The starting design is an 89-residue minibinder that lays its first two helices against a mostly helical site on a Roseobacteraceae histidine kinase, possibly a single domain of that protein.

Target sequence: MTISESPSSVGSKMIDWAYVNGLRAGIGQDSFNEIVQVFFDETEDTLKRLEDAHRPIDITEELHFLQGSALNMGFVGFSAECRKSHDMSTDNADDMRHTAGLLATYAKSKTLFLSALSETGLR

Starting binder: DEPHEKLKELFELLLEILFRKLRKIKDEDGEDGKPKNRSTRLQILMLLINVTNFFNAYKNGEFDFYPFSDDELEEILEKILEIVKELLQ

Computed backbone of the complex, before any changes:
């Protein structure tokens, strides 16, 4: 079973479906579901900490790992947002409250990802 | 069956090792706010994905094991499988 999506402009690409389909085929459905859940859990925990102004974290390190894991999951739009936030965090301190774009991109990506997975008919 | 079968077996064993570690860390993280294990879980996630991508690339003919012959590759994989199986015990 493969997941497909209609072509869209490169600037609005959120998920690299050709890559995701290859990953799912290679690792197997059950294992794929497990790594997806790990990715969601870790990403959402990190985003919660980024949103919490009173919790000290190493923002640069966290964004670096999010960028990498997002790219490895085919979340290319979200990875690009993580990269932008990472570059801002290394250039000028601590105005990390610009996470709104990061959160919005993640939420949109997750919705598209889950909707597409449910539509493929995983039988 | 020669190198391809052993490579598939190695892939399955590597996934088993990495998932065992991942699940053990998750059990240890039963509460919110365990930052010391977070980096490790993400690293294991990336390894799971990278090992899968490596096997996919090989299976799809995107590279070969030049300059190793099939016989040399099979011998190397047998030794690696032996080590990996010991790690699972």
């Amino acid at each position: 079973m493969t997941i497909s999506e209609s072509p869209s402009s490169v600037g609005s690409k959120m998920i690299d479906w050709a890559y995701v389909n290859g990953l799912r085929a290679g690792i197997g459905q059950d294992s794929f579901n497990e790594i997806v859940q790990v990715f969601f859990d870790e990403t959402e925990d990190t985003l919660k900490r980024l949103e919490d102004a009173h919790r000290p974290i190493d923002i640069t390190e966290e964004l670096h790992f999010l960028q990498g894991s997002a790219l490895n999951m085919g979340f290319v739009g979200f990875s690009a947002e993580c990269r932008k936030s990472h570059d801002m965090s290394t250039d000028n301190a601590d105005d990390m409250r610009h996470t709104a774009g990061l959160l919005a991109t993640y939420a949109k990506s997750k919705t598209l990802f889950l909707s597409a997975l449910s539509e493929t008919g995983l039988r | 069956d020669e190198p391809h079968e052993k490579l598939k077996e190695l892939f399955e064993l590597l996934l088993e090792i990495l998932f065992r570690k991942l699940r053990k860390i998750k059990d240890e993280d039963g509460e919110d706010g365990k930052p010391k294990n977070r980096s490790t879980r993400l690293q294991i996630l990336m390894l799971l994905i990278n090992v899968t991508n490596f096997f996919n690339a090989y299976k799809n003919g995107e590279f070969d094991f030049y300059p190793f012959s099939d016989d040399e590759l099979e011998e190397i994989l047998e030794k690696i499988l032996e080590i990996v199986k010991e790690l699972l015990q």

The binder's Phe19, Leu45 and Ile49 cover a nonpolar patch that includes target Ile27, Ile35 and Met73. Nearby, its Arg23, Lys26, Arg38 and Arg41 pair with target acids. All structures and binding effects here are predicted, not measured. Each trial alters the template, the best design so far, and swaps are always in the binder.

The first trial puts serine in place of Arg23, leucine in place of Arg41, serine in place of Thr52 and arginine in place of Asn56. The variant is expected to be a much weaker binder and has no reliable pose. Removing the original arginines forfeits salt bridges to target Glu34 and Glu42, a plausible cost.

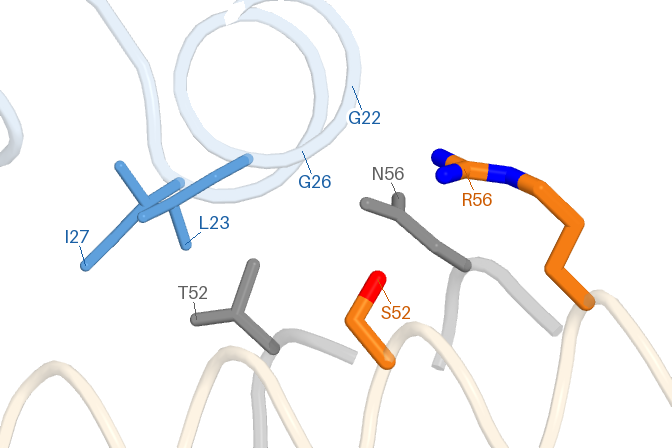
Arginine in place of Asn56 and serine in place of Thr52, overlaid on the earlier pose near target Gly22 and Ile27, with old side chains gray, new ones orange and target residues blue. These views use one predicted model apiece and draw its polar contacts as dashes; the text goes by what most predictions agree on, which may be fewer bonds.

Next come tyrosine in place of Phe19, methionine in place of Arg38, isoleucine in place of Met46 and glutamine in place of Asn53. A much weaker binder is expected, and its placement is uncertain. The template's Phe19 lies against target Ile27 and Ile35, where a hydroxyl may be unwelcome, while its Asn53 hydrogen-bonds to target Tyr19, a link sensitive to side-chain length.

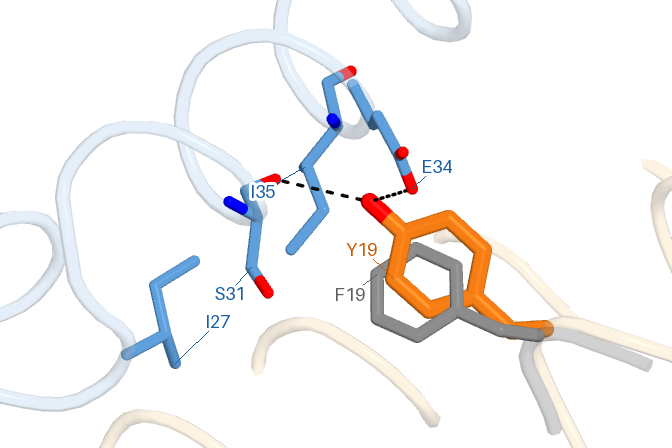
Tyrosine in place of Phe19, near target Ile27, Ser31, Glu34 and Ile35.

With glutamate in place of Met46 and leucine in place of Ile49, the design is expected to bind far more weakly. The leucine trades target Leu23 for Ile35 and Ser69. The glutamate keeps only target Gly68, and probably brings charge to a surface that cannot compensate it.

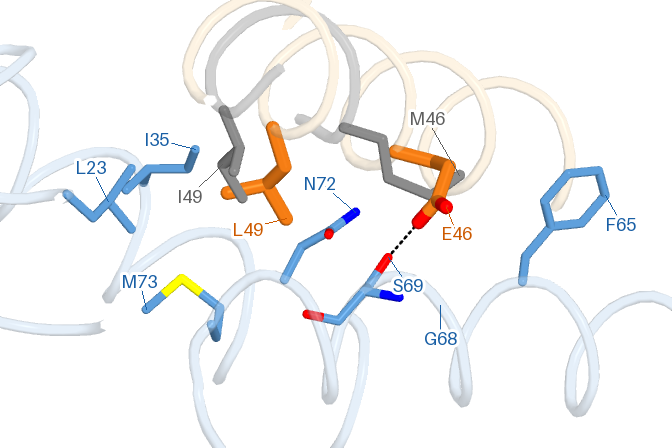
Leucine in place of Ile49 and glutamate in place of Met46, near target Leu23, Gly68, Ser69 and Met73.

The fourth trial combines arginine in place of Leu22, aspartate in place of Lys26, glutamate in place of Asp32 and glutamine in place of Arg38. It is expected to give a much weaker binder, and no dependable pose emerges. Lys26 pairs with target Asp41 in the template, so aspartate likely turns attraction into repulsion. Glutamine also lacks the charge that ties Arg38 to target Glu42.

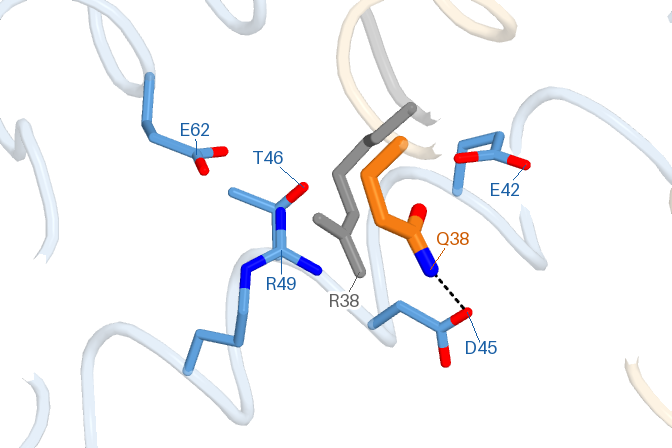
Glutamine in place of Arg38, near target Glu42, Arg49 and Glu62.

Glutamate in place of Arg23, with proline in place of Leu42, is expected to make a far weaker binder. The pose is unresolved, but both swaps carry risks: glutamate would face target Glu34, and proline may distort the second helix where leucine meets target Phe65.

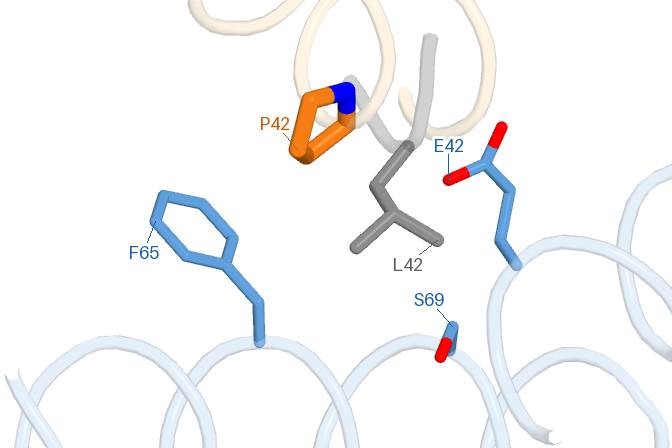
Proline in place of Leu42, overlaid on the earlier pose near target Glu42, Phe65 and Ser69.

Alanine in place of Leu22 and glycine in place of Lys26 are expected to weaken binding greatly, leaving no trustworthy pose. These small residues probably reach neither target Val38 nor Asp41, their predecessors' partners, and glycine tends to loosen helices.

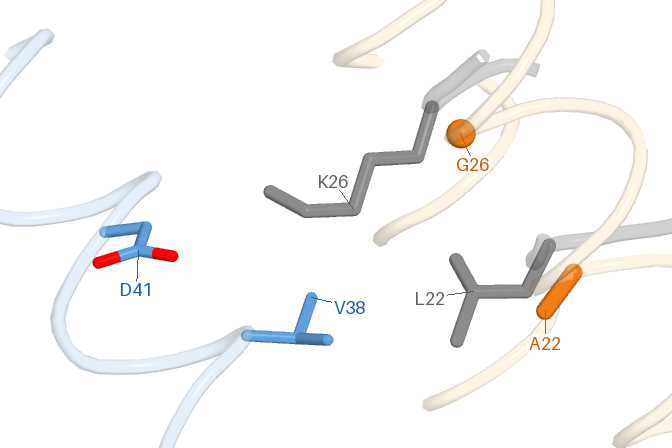
Alanine in place of Leu22 and glycine in place of Lys26, near target Val38 and Asp41.

The seventh trial brings histidine in place of Leu22, arginine in place of Lys26, glutamine in place of Leu42 and alanine in place of Thr52. This design is expected to be a stronger binder and becomes the template. His22 keeps target Val38 and adds a hydrogen bond to target Glu42, while Arg26 pairs with target Asp45 as well as Asp41. Gln42 hydrogen-bonds to target Glu62 and stays on Phe65, and Ala52 retains only target Ile27. The pose shifts, costing Arg23 and Arg38 their salt bridges. Better polar matching to the acids may explain the gain, though no swap is isolated.

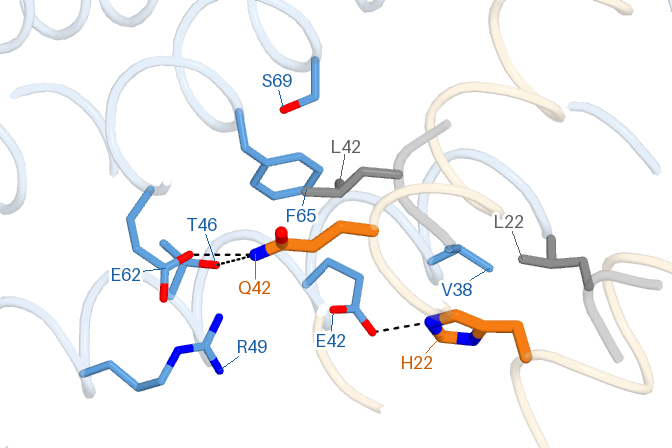
Glutamine in place of Leu42 and histidine in place of Leu22, near target Val38, Glu42, Glu62 and Phe65.

Tyrosine in place of Arg38, alongside leucine in place of Ala52, yields what is expected to be a much weaker binder, with no credible pose. Removing a positive charge beside target Arg49 might seem helpful, but leucine may crowd target Ile27 where alanine fits.

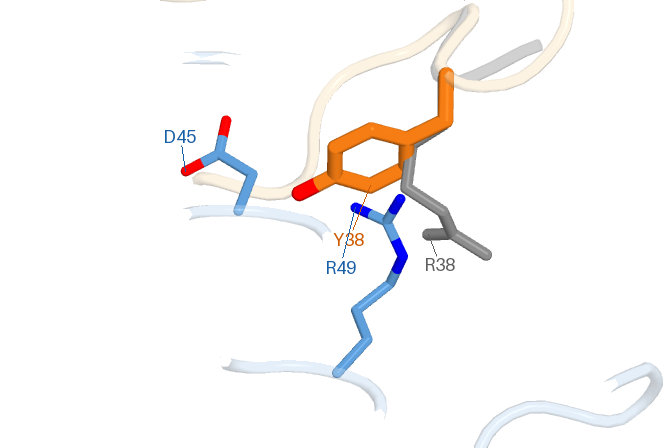
Tyrosine in place of Arg38, near target Asp45 and Arg49.

With lysine in place of Phe19 and histidine in place of Leu45, a far weaker binder is expected. Lysine gains a salt bridge to target Glu34 but leaves Ile35 and Val38. Histidine keeps leucine's neighbours and hydrogen-bonds to target Ser69. The new polar links apparently cannot repay the loss of nonpolar cover.

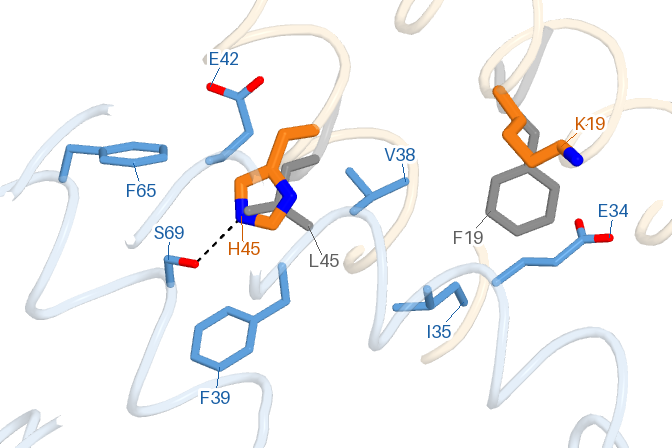
Histidine in place of Leu45 and lysine in place of Phe19, near target Glu34, Val38, Phe39 and Ser69.

The tenth trial uses tyrosine in place of Arg26, glutamate in place of Arg41, asparagine in place of Gln42 and glutamine in place of Lys59. Binding is expected to be much weaker, and the pose is indeterminate. Glutamate would confront target Glu42 and Asp45, which Arg41 bridges, and the shorter asparagine may miss target Glu62.

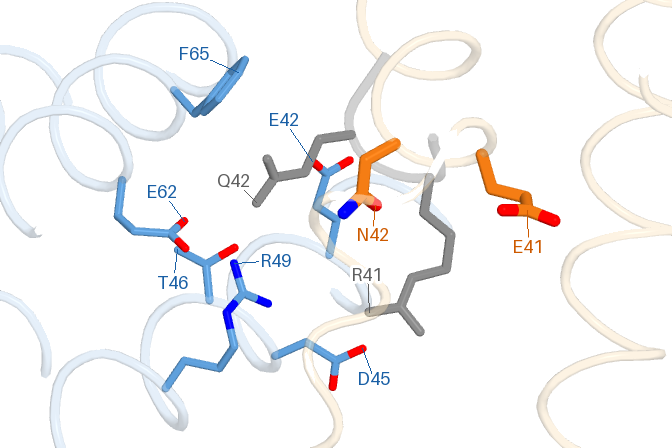
Asparagine in place of Gln42 and glutamate in place of Arg41, near target Glu42, Asp45 and Glu62.

Then come isoleucine in place of Phe11, lysine in place of Arg41, valine in place of Ile49 and leucine in place of Ala52. Together they are expected to make a far weaker binder, which cannot be placed reliably. Each preserves chemical class but alters shape: valine may fall short of target Met73, and leucine may again crowd target Ile27.

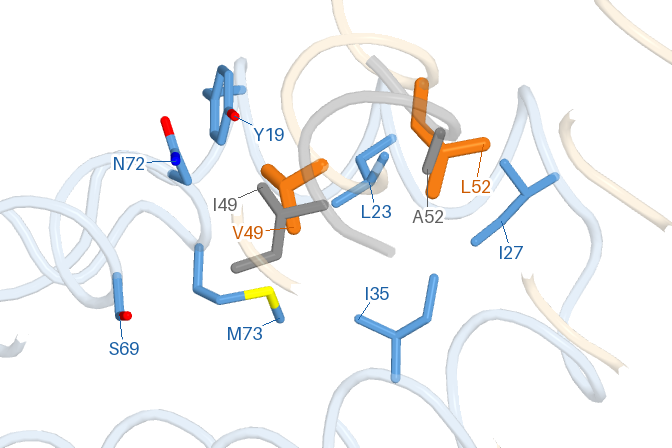
Valine in place of Ile49 and leucine in place of Ala52, near target Ile27, Asn72 and Met73.

Another variant carries valine in place of His22, glutamate in place of Asp32, isoleucine in place of Gly61 and leucine in place of Ile80. It is expected to be a much weaker binder. Valine still touches target Val38 but cannot hydrogen-bond to Glu42, and the loop at binder position 32 loses its salt bridge to target Arg55. Both losses may matter, while the other swaps have no lasting target contact.

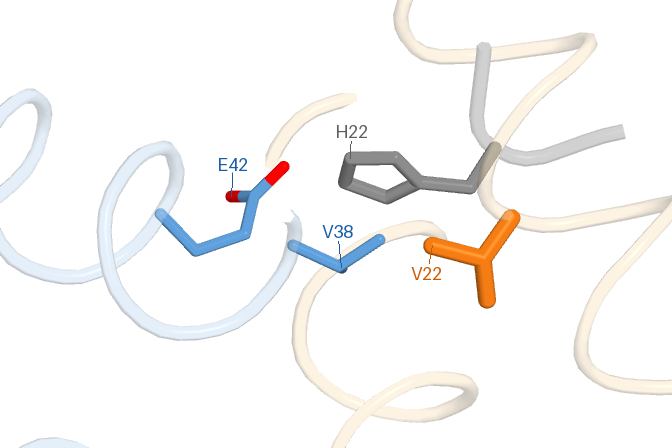
Valine in place of His22, near target Val38 and Glu42.

Isoleucine in place of Leu15, paired with tyrosine in place of Arg26, is expected to bind much more weakly and gives no settled pose. Tyrosine cannot form arginine's salt bridges to target Asp41 and Asp45. Leu15 only grazes target Ser31, so contacts say little about its part.

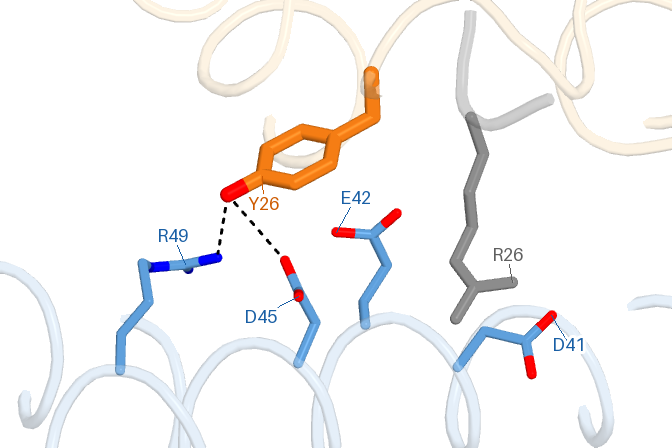
Tyrosine in place of Arg26, near target Asp41, Glu42 and Asp45.

The fourteenth trial introduces tyrosine in place of Arg38, histidine in place of Gln42, glutamate in place of Ile49 and glutamate in place of Ala52. A far weaker binder is expected, with its position unresolved. The glutamates would face target Met73 and Ile27, where burying charge is probably costly.

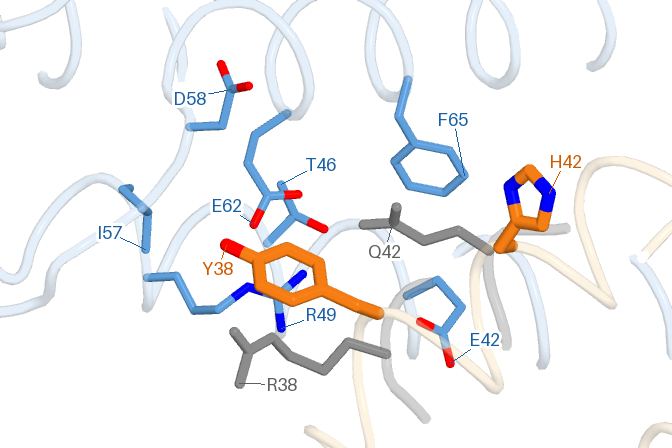
Histidine in place of Gln42 and tyrosine in place of Arg38, overlaid on the earlier pose near target Arg49, Glu62 and Phe65.

With tyrosine in place of His22 and tyrosine in place of Glu31, the design is expected to be a comparable binder, and the template stays. Tyr22 preserves both the contact with target Val38 and the hydrogen bond to Glu42, suggesting that either ring can serve. Tyr31 rests against target Asp45 and Lys48 without evident net benefit.

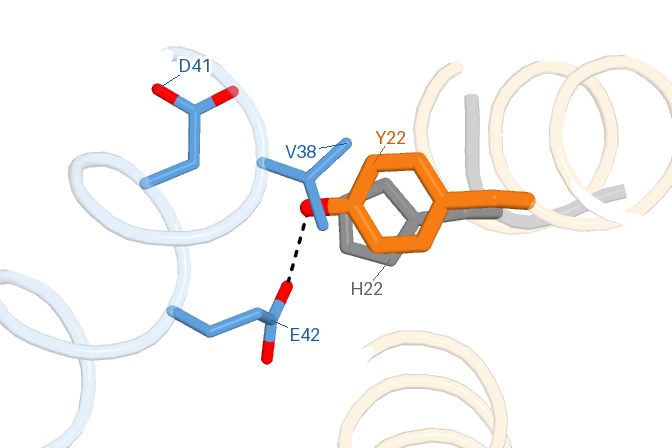
Tyrosine in place of His22, near target Val38, Asp41 and Glu42.

The next trial has asparagine in place of His22, arginine in place of Gln42, isoleucine in place of Asn53 and alanine in place of Asn56. The result is expected to be a much weaker binder. Arg42 gains a salt bridge to target Glu62 and a hydrogen bond to Thr46, but Asn22 loses steady contact. Nonpolar contacts replace the original asparagines' hydrogen bonds to target Tyr19 and the Gly22 backbone. These losses seem to outweigh the gains.

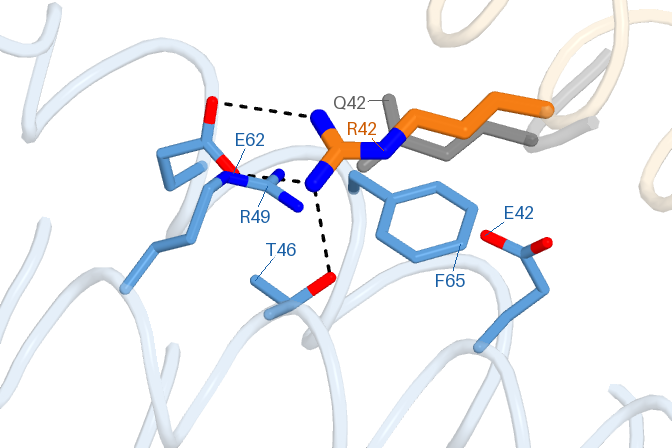
Arginine in place of Gln42, near target Thr46, Glu62 and Phe65.

Tyrosine in place of Arg26 and histidine in place of Arg41 are expected to produce a far weaker binder, lacking a reliable pose. Histidine is shorter and mostly neutral, so the pair likely strips away the salt bridges to target Asp41, Glu42 and Asp45.

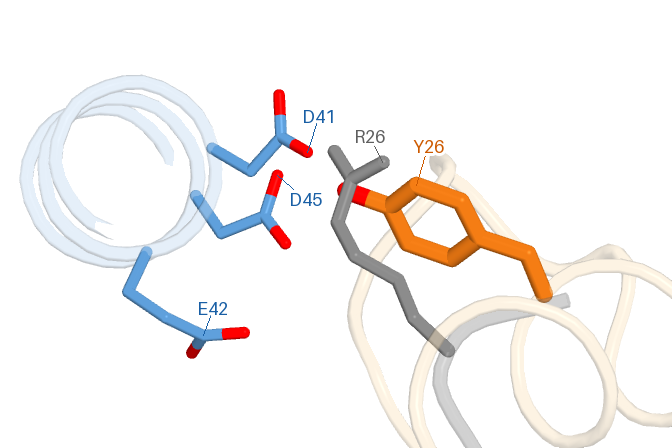
Tyrosine in place of Arg26, overlaid on the earlier pose near target Asp41, Glu42 and Asp45.

Tyrosine in place of Arg26 and methionine in place of Leu48 are expected to produce a stronger binder, which becomes the template. Tyr26 lies against target Asp41 without salt bridges, while Arg41 keeps its own. Flexible Met48 extends leucine's contact with target Val38 to Glu34 and Ile35, and the binder's Phe55 gains target Gly26. Fuller packing may offset the lost charge. Tyr26's effect seems to depend on accompanying swaps, but methionine is not tested alone.

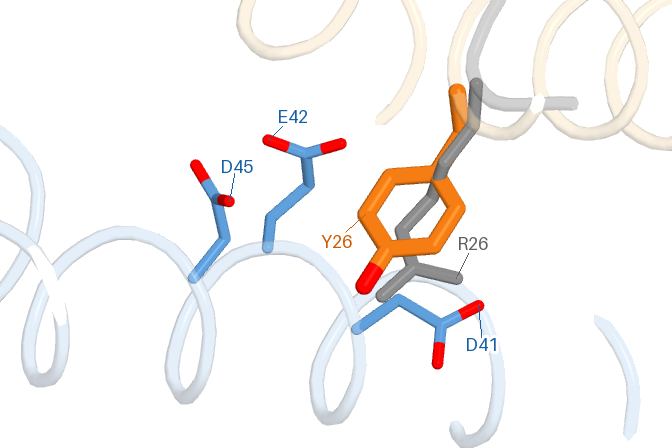
Tyrosine in place of Arg26, near target Asp41, Glu42 and Asp45.

With asparagine in place of Lys8 and methionine in place of His22, a weaker binder is expected. Asn8 loses lysine's contact with target Ile27. Methionine keeps target Val38 but drops the hydrogen bond to Glu42. Tyr26 takes up that bond while leaving target Asp41, apparently an incomplete remedy.

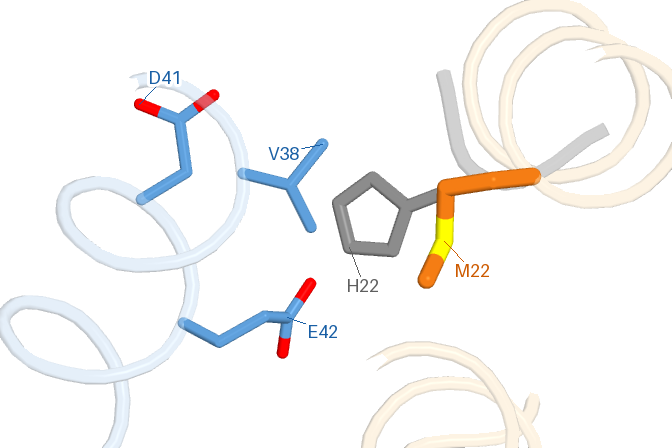
Methionine in place of His22, near target Val38, Asp41 and Glu42.

The best design overall is therefore that of the eighteenth trial, carrying His22, Tyr26, Gln42, Met48 and Ala52. It is expected to be a stronger binder than the start, and its interface is predicted with confidence.

Final binder: DEPHEKLKELFELLLEILFRKHRKIYDEDGEDGKPKNRSTRQQILMLMINVANFFNAYKNGEFDFYPFSDDELEEILEKILEIVKELLQ

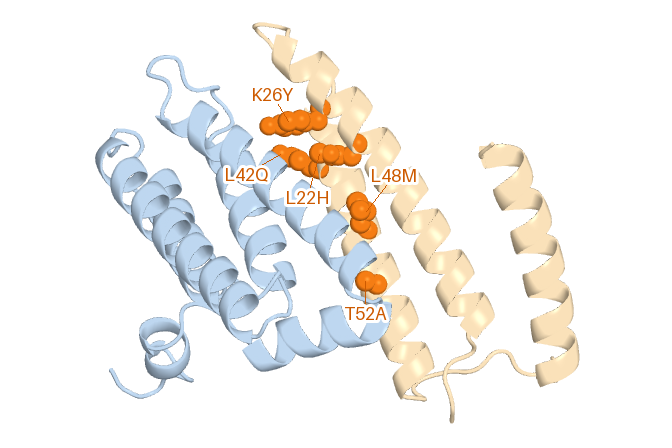
The final complex, with the target pale blue, the binder pale orange and side chains that differ from the start as orange spheres.

The predictions favor nonpolar side chains at binder positions 19, 45, 48 and 49, covering target Ile35, Val38, Phe39, Phe65 and Met73, with a small residue at binder position 52 against target Ile27. On the acidic side, they favor Arg41 bridging target Glu42 and Asp45, and histidine or tyrosine at binder position 22, touching target Val38 while hydrogen-bonding to Glu42. Binder position 26 takes arginine or, alongside Met48, tyrosine. Gln42 suits target Phe65, and Asn53 and Asn56 supply hydrogen bonds to target Tyr19 and Gly22. Arg38 also seems worth keeping, although its contacts do not explain why.

The predictions disfavor charges on the nonpolar patch, acids facing the target's acids, bulk at binder position 52, and proline or glycine in the contacting helices. Because every trial combines swaps, these preferences remain inferences.